Student: The target is a cyclophilin-like domain-containing protein.

Target sequence: MRIRLTAGETVLNATLDDNAAARDFASLLPLTLQMNDLLKREKYGRLPRSLAAGGTPQFSYEIGHIAYWSPGPDIAVFYDHDGQSIPAPGIVILGEINSGADAFKKYDGTVDVTIEAVG

Starting binder: DEEVVKLVREELGPNVYLLFKIKKKGRNIYYFRNSKSELFVYDIDEEGFGILYKLTKEEIDKVRDDLN

Folding the sequences together gives this model.
Amino acid sequence: MRIRLTAGETVLNATLDDNAAARDFASLLPLTLQMNDLLKREKYGRLPRSLAAGGTPQFSYEIGHIAYWSPGPDIAVFYDHDGQSIPAPGIVILGEINSGADAFKKYDGTVDVTIEAVG
Amino acid sequence: DEEVVKLVREELGPNVYLLFKIKKKGRNIYYFRNSKSELFVYDIDEEGFGILYKLTKEEIDKVRDDLN
């Protein structure tokens, strides 16, 4: 499933994985989230609810990953790598930005991100 | 690191999560986040004496530099 992230003038295309958490995330779209910065590696925002269990939690990430962190419950968009692992309970990868995730580097701190399905 | 996490959770509540630990000049410095987008440091000296404090926005912006 294809989705689009819009932050200010930045428009990024992404693809959701085929797992239960990713499908449940898709069911919440469109979303506009106030996303905060963490460690200059990710933007994260609070989801309106927890997602269905799906996928295997992991402790690593790649630039471009879109992930679910259940303790928030948060969605995270990784745009740089700090060399650190993700703490327990880990993250579930929901999908990834096709290209250009590093565009998020220009937004210090909080940014509003609109996420929507692309038909 | 489990004992440190337990101590920090006793002080700040159960919804705080260890991001990473660094060792700097003989100190063990633990970084935590909570579910409210706040960051905390538990800074333990060589003798095991720990100080827990919340980071200011300016300090948060500099955390990445400490990982170099």

Tutor: The structures and binding changes here are all computed predictions, not measurements.

Student: Does mutating the binder's serine 35 to threonine improve or worsen binding?

Tutor: It improves predicted binding and becomes the parent sequence. The starting binder has no reliable placement on the target; now Thr35, in a loop, makes a backbone hydrogen bond to target Arg46. Its branched side chain may steady the loop.

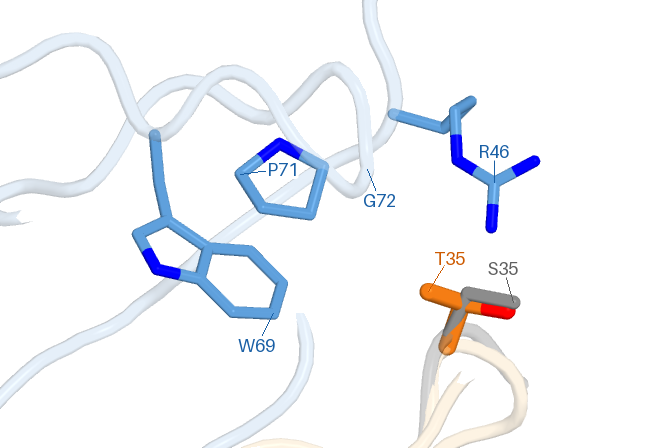
Serine 35 (gray) to threonine (orange), with target Arg46, Trp69, Pro71 and Gly72 in blue. The close-ups each come from a single predicted structure, whose polar contacts are dashed; the text counts only contacts that most of the models share.

Student: How would you categorise phenylalanine 20 to leucine?

Tutor: As strongly affinity-reducing in the model. Phe20, on the first strand, rests against target Leu39 and Gln84. With leucine, no dependable complex emerges, suggesting that this patch needs the broad aromatic ring.

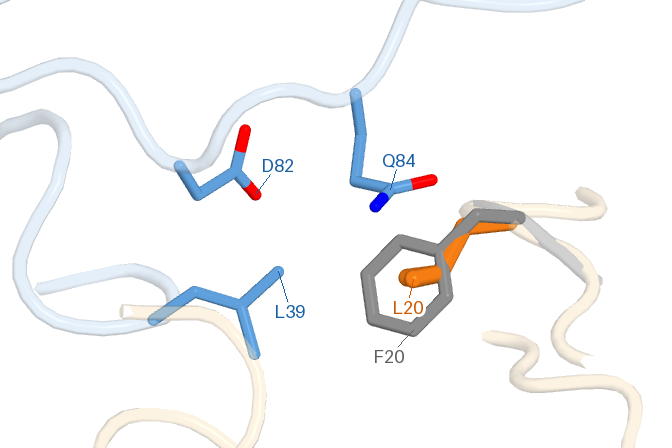
Phenylalanine 20 to leucine, overlaid on the parent's pose, with target Leu39, Asp82 and Gln84.

Student: Does that mutation plus aspartate 61 to asparagine give better affinity than the parent sequence?

Tutor: No, poorer predicted affinity, again without a reliable placement. The parent's Asp61, on the second helix, only grazes target Lys40. The loss is smaller than with Leu20 alone, so Asn61 may partly compensate.

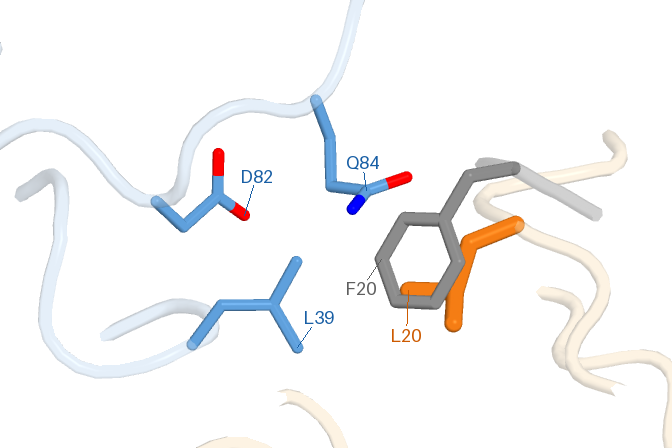
Phenylalanine 20 to leucine, with target Leu39, Asp82 and Gln84.

Student: With phenylalanine 20 to isoleucine, would the binder hold on more firmly?

Tutor: No, the expected hold is far weaker, and the binding mode uncertain. Like leucine, isoleucine is hydrophobic, so greasiness alone seems unable to replace the ring against target Leu39 and Gln84.

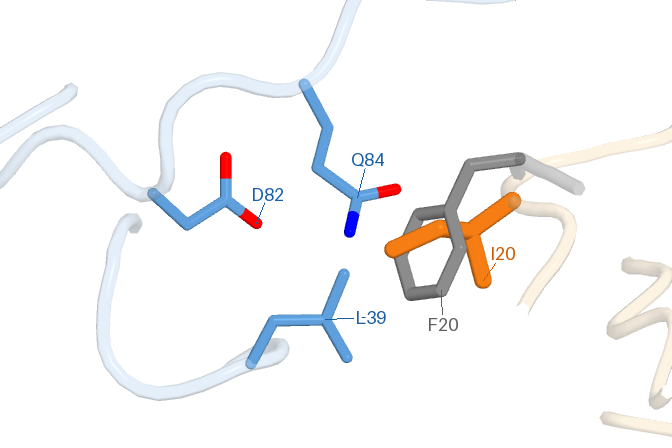
Phenylalanine 20 to isoleucine, with target Leu39, Asp82 and Gln84.

Student: How does serine 37 to arginine with arginine 64 to lysine fare?

Tutor: Worse in the prediction, with no settled arrangement. Ser37 hydrogen-bonds to target Asn36 and Tyr44. Arg64 forms a salt bridge with target Asp80 and hydrogen bonds to the target backbone at Leu39, Lys40 and His81. Arginine may crowd the first site, or lysine may offer too few bonding directions at the second.

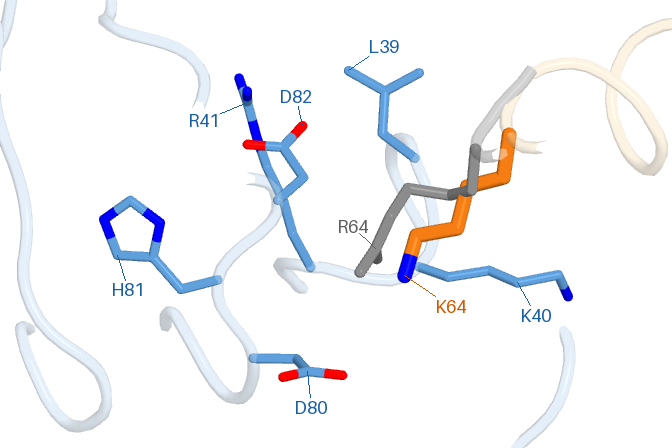
Arginine 64 to lysine, with target Leu39, Lys40, Asp80 and His81.

Student: Does leucine 39 to phenylalanine with aspartate 61 to asparagine improve or worsen binding?

Tutor: It improves modelled binding, and both join Thr35 in the parent sequence. The binder's Phe39 packs against target Leu38, which leucine only brushed. Asn61 hydrogen-bonds to target Asp37 and the backbone of target Leu39; a neutral amide probably suits that acidic neighbour better. Elsewhere, binder Lys57 gains a hydrogen bond to target Asn36, while binder Val63 leaves target Leu39. Neither mutation can take sole credit.

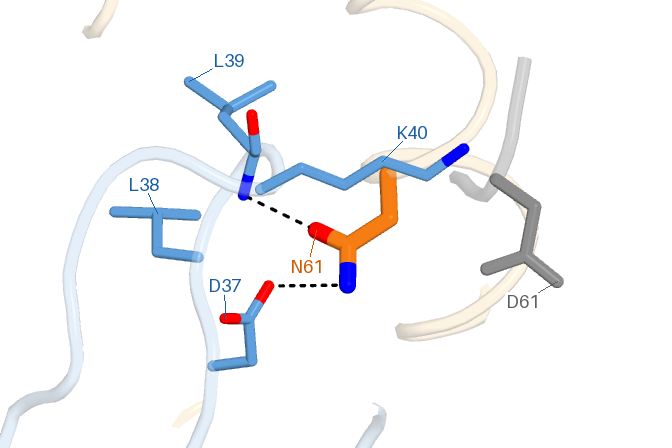
Aspartate 61 to asparagine, with target Asp37, Leu38, Leu39 and Lys40.

Student: How would you classify lysine 36 to glutamate?

Tutor: As affinity-neutral in the model, so it isn't kept. This loop lysine has no lasting target contact, and glutamate only skims target Arg46, apparently too lightly for their opposite charges to help.

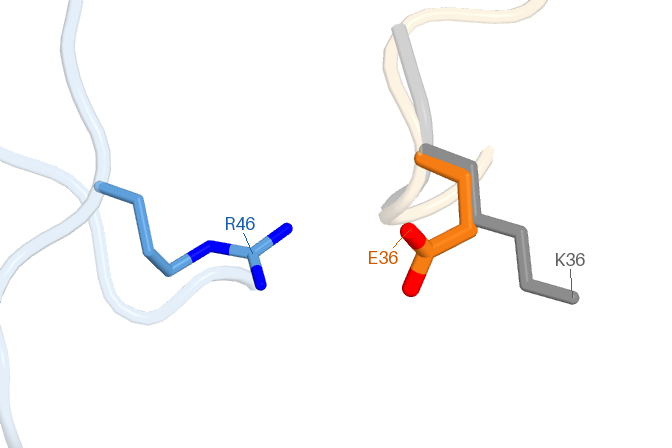
Lysine 36 to glutamate, with target Arg46.

Student: Does tyrosine 17 to valine with asparagine 61 to aspartate give better affinity?

Tutor: No, far poorer predicted affinity, with no trustworthy complex. Tyr17 lies against target Trp69, Pro71 and Pro89, rings that valine probably cannot span. Restoring aspartate also puts a negative charge where asparagine bonded to target Asp37. Either could contribute.

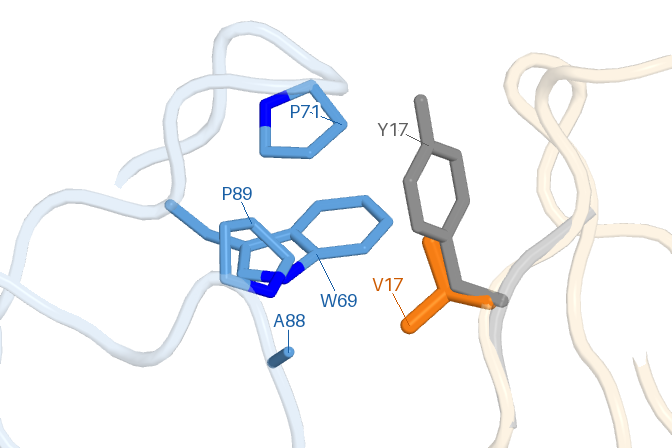
Tyrosine 17 to valine, overlaid on the parent's pose, with target Trp69, Pro71 and Pro89.

Student: Would asparagine 34 to serine make the binder hold more firmly?

Tutor: No, the computed hold is about the same, and Asn34 stays. Its faint contact with target Trp69 disappears. Binder Ser37 and Asn61 gain packing against target Tyr44 and Leu38 respectively, while binder Arg33 loses its packing against Tyr44, perhaps an even trade.

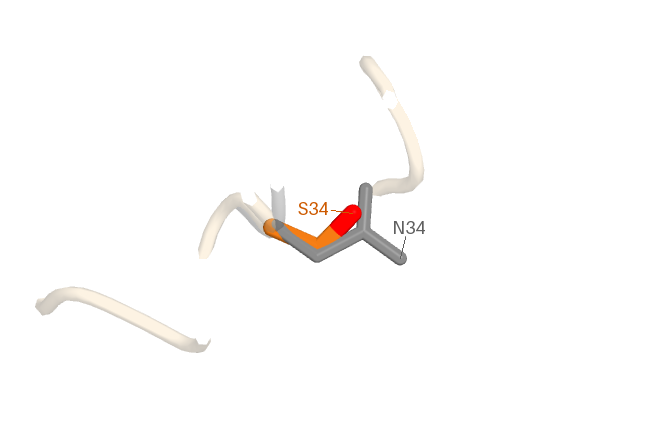
Asparagine 34 to serine, with no target residue near enough to draw.

Student: How does the design with arginine 33 to tyrosine fare?

Tutor: Far worse in the prediction, with no clear placement. From the second strand, Arg33 lies against target Tyr44 and Trp69 and forms a salt bridge with target Asp74. Tyrosine can pack but lacks the positive charge, which probably matters here.

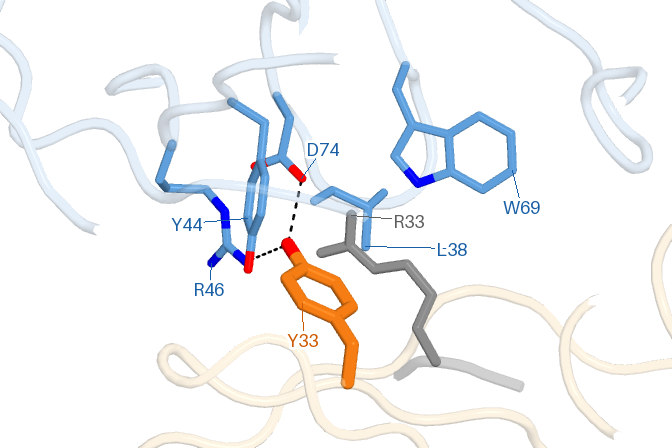
Arginine 33 to tyrosine, with target Tyr44, Trp69 and Asp74.

Student: Does arginine 33 to aspartate with asparagine 61 to isoleucine improve or worsen binding?

Tutor: It greatly worsens predicted binding and leaves the complex undefined. Aspartate may repel target Asp74, and isoleucine's side chain cannot make asparagine's hydrogen bonds. This design doesn't separate the two effects.

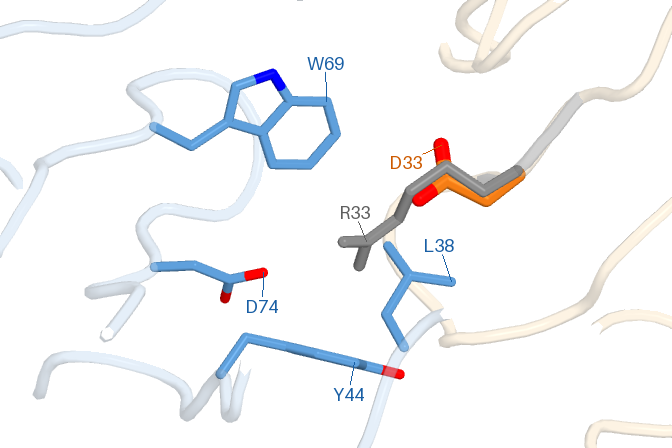
Arginine 33 to aspartate, overlaid on the parent's pose, with target Tyr44, Trp69 and Asp74.

Student: Which category fits asparagine 34 to valine with arginine 64 to tryptophan?

Tutor: Strongly affinity-reducing, the model says, with no dependable binding mode. Tryptophan cannot reproduce Arg64's salt bridge to target Asp80 or its spread of hydrogen bonds. That seems the likelier cause, since binder position 34 tolerates serine, but valine could also hurt.

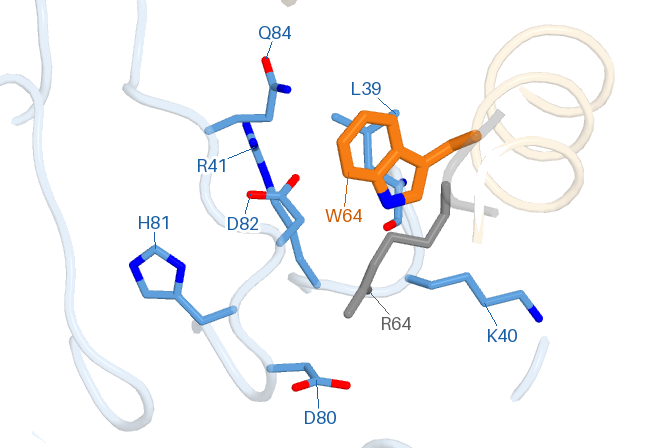
Arginine 64 to tryptophan, with target Leu39, Lys40, Asp80 and His81.

Student: Does leucine 67 to valine give better affinity than the parent sequence?

Tutor: No, far poorer computed affinity. Leu67, at the end of the second helix, sits against target Asp82 and Gln84. The shorter valine hardly reaches them, and may also weaken the helix.

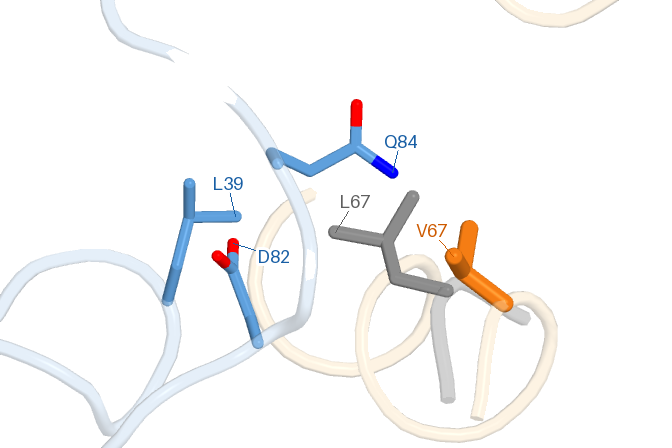
Leucine 67 to valine, with target Leu39, Asp82 and Gln84.

Student: With isoleucine 60 to glutamine and arginine 64 to lysine, would the hold be firmer?

Tutor: No, it is predicted to be much weaker, with no reliable placement. Ile60 only brushes target Leu39, though it might support the binder's fold. Every design replacing Arg64 loses ground, which points to its bonding network, but each carries a second mutation.

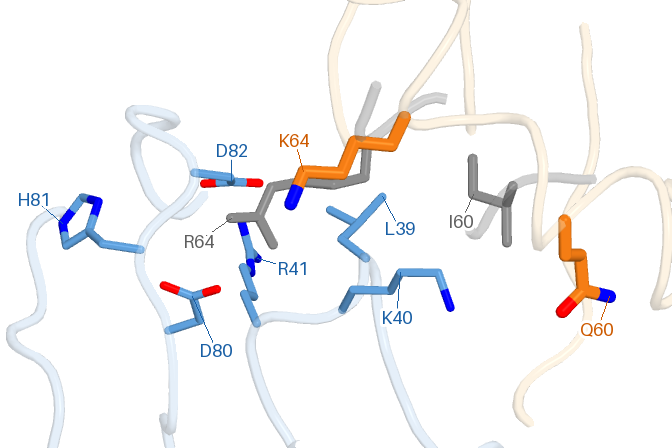
Arginine 64 to lysine and isoleucine 60 to glutamine, with target Leu39, Lys40, Asp80 and His81.

Student: How does lysine 21 to alanine fare?

Tutor: Better in the prediction, so it enters the parent sequence. Neither residue at this first-strand position keeps in touch with the target, so the contacts don't explain the gain.

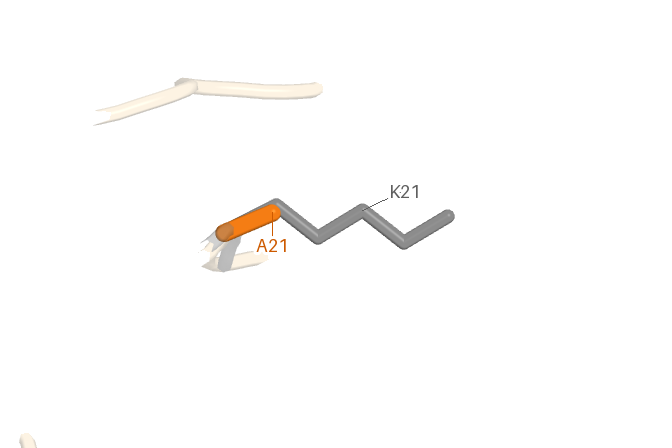
Lysine 21 to alanine, with no target residue near enough to draw.

Student: Does leucine 67 to isoleucine improve or worsen binding?

Tutor: It worsens modelled binding. Isoleucine matches leucine's size, yet only grazes target Asp82 and Gln84. Like valine, it branches next to the backbone, so shape appears to matter.

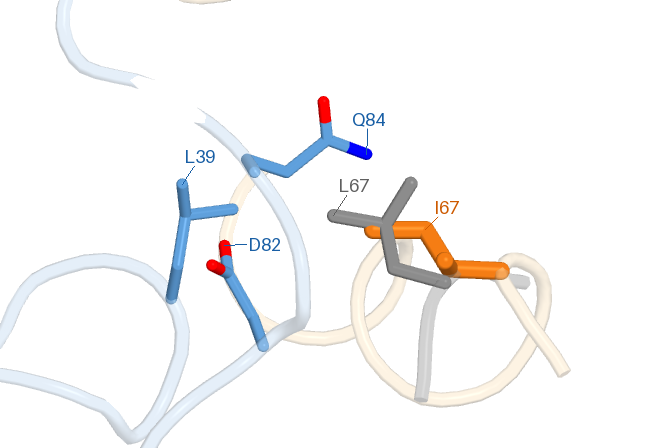
Leucine 67 to isoleucine, with target Leu39, Asp82 and Gln84.

Student: Which design is best overall?

Tutor: The one combining lysine 21 to alanine, serine 35 to threonine, leucine 39 to phenylalanine and aspartate 61 to asparagine. It is predicted to bind far better than the start, with a well-defined interface.

Final binder: DEEVVKLVREELGPNVYLLFAIKKKGRNIYYFRNTKSEFFVYDIDEEGFGILYKLTKEEINKVRDDLN

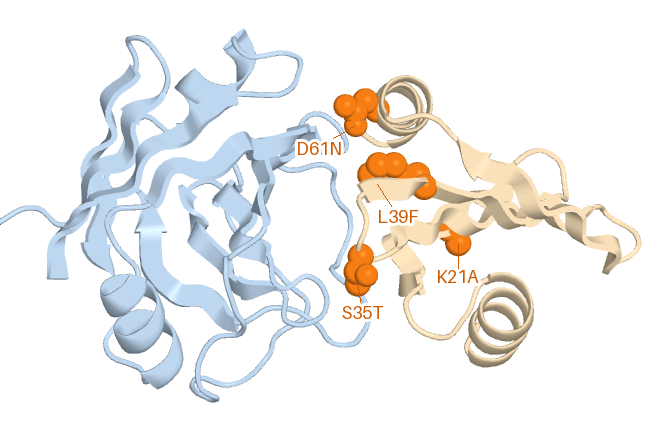
The final complex, with the target pale blue, the binder pale orange and the mutated side chains as orange spheres.

Student: So what does this target want from a binder?

Tutor: The predictions favor aromatic rings on the binder's first strand: Tyr17 against target Trp69, Pro71 and Pro89, and Phe20 against target Leu39 and Gln84. They favor arginines at binder positions 33 and 64, paired with target Asp74 and Asp80, and leucine at 67 to reach target Asp82 and Gln84. They also favor the binder's Thr35, which ends up against target Pro71, and its Phe39 and Asn61 together, offering a ring to target Leu38 and a neutral amide to target Asp37.

On the binder, they argue against aliphatic replacements at 20, losing either arginine, and branching next to the backbone at 67. The evidence for positions 17, 39, 61 and 64 comes from paired mutations and is less certain.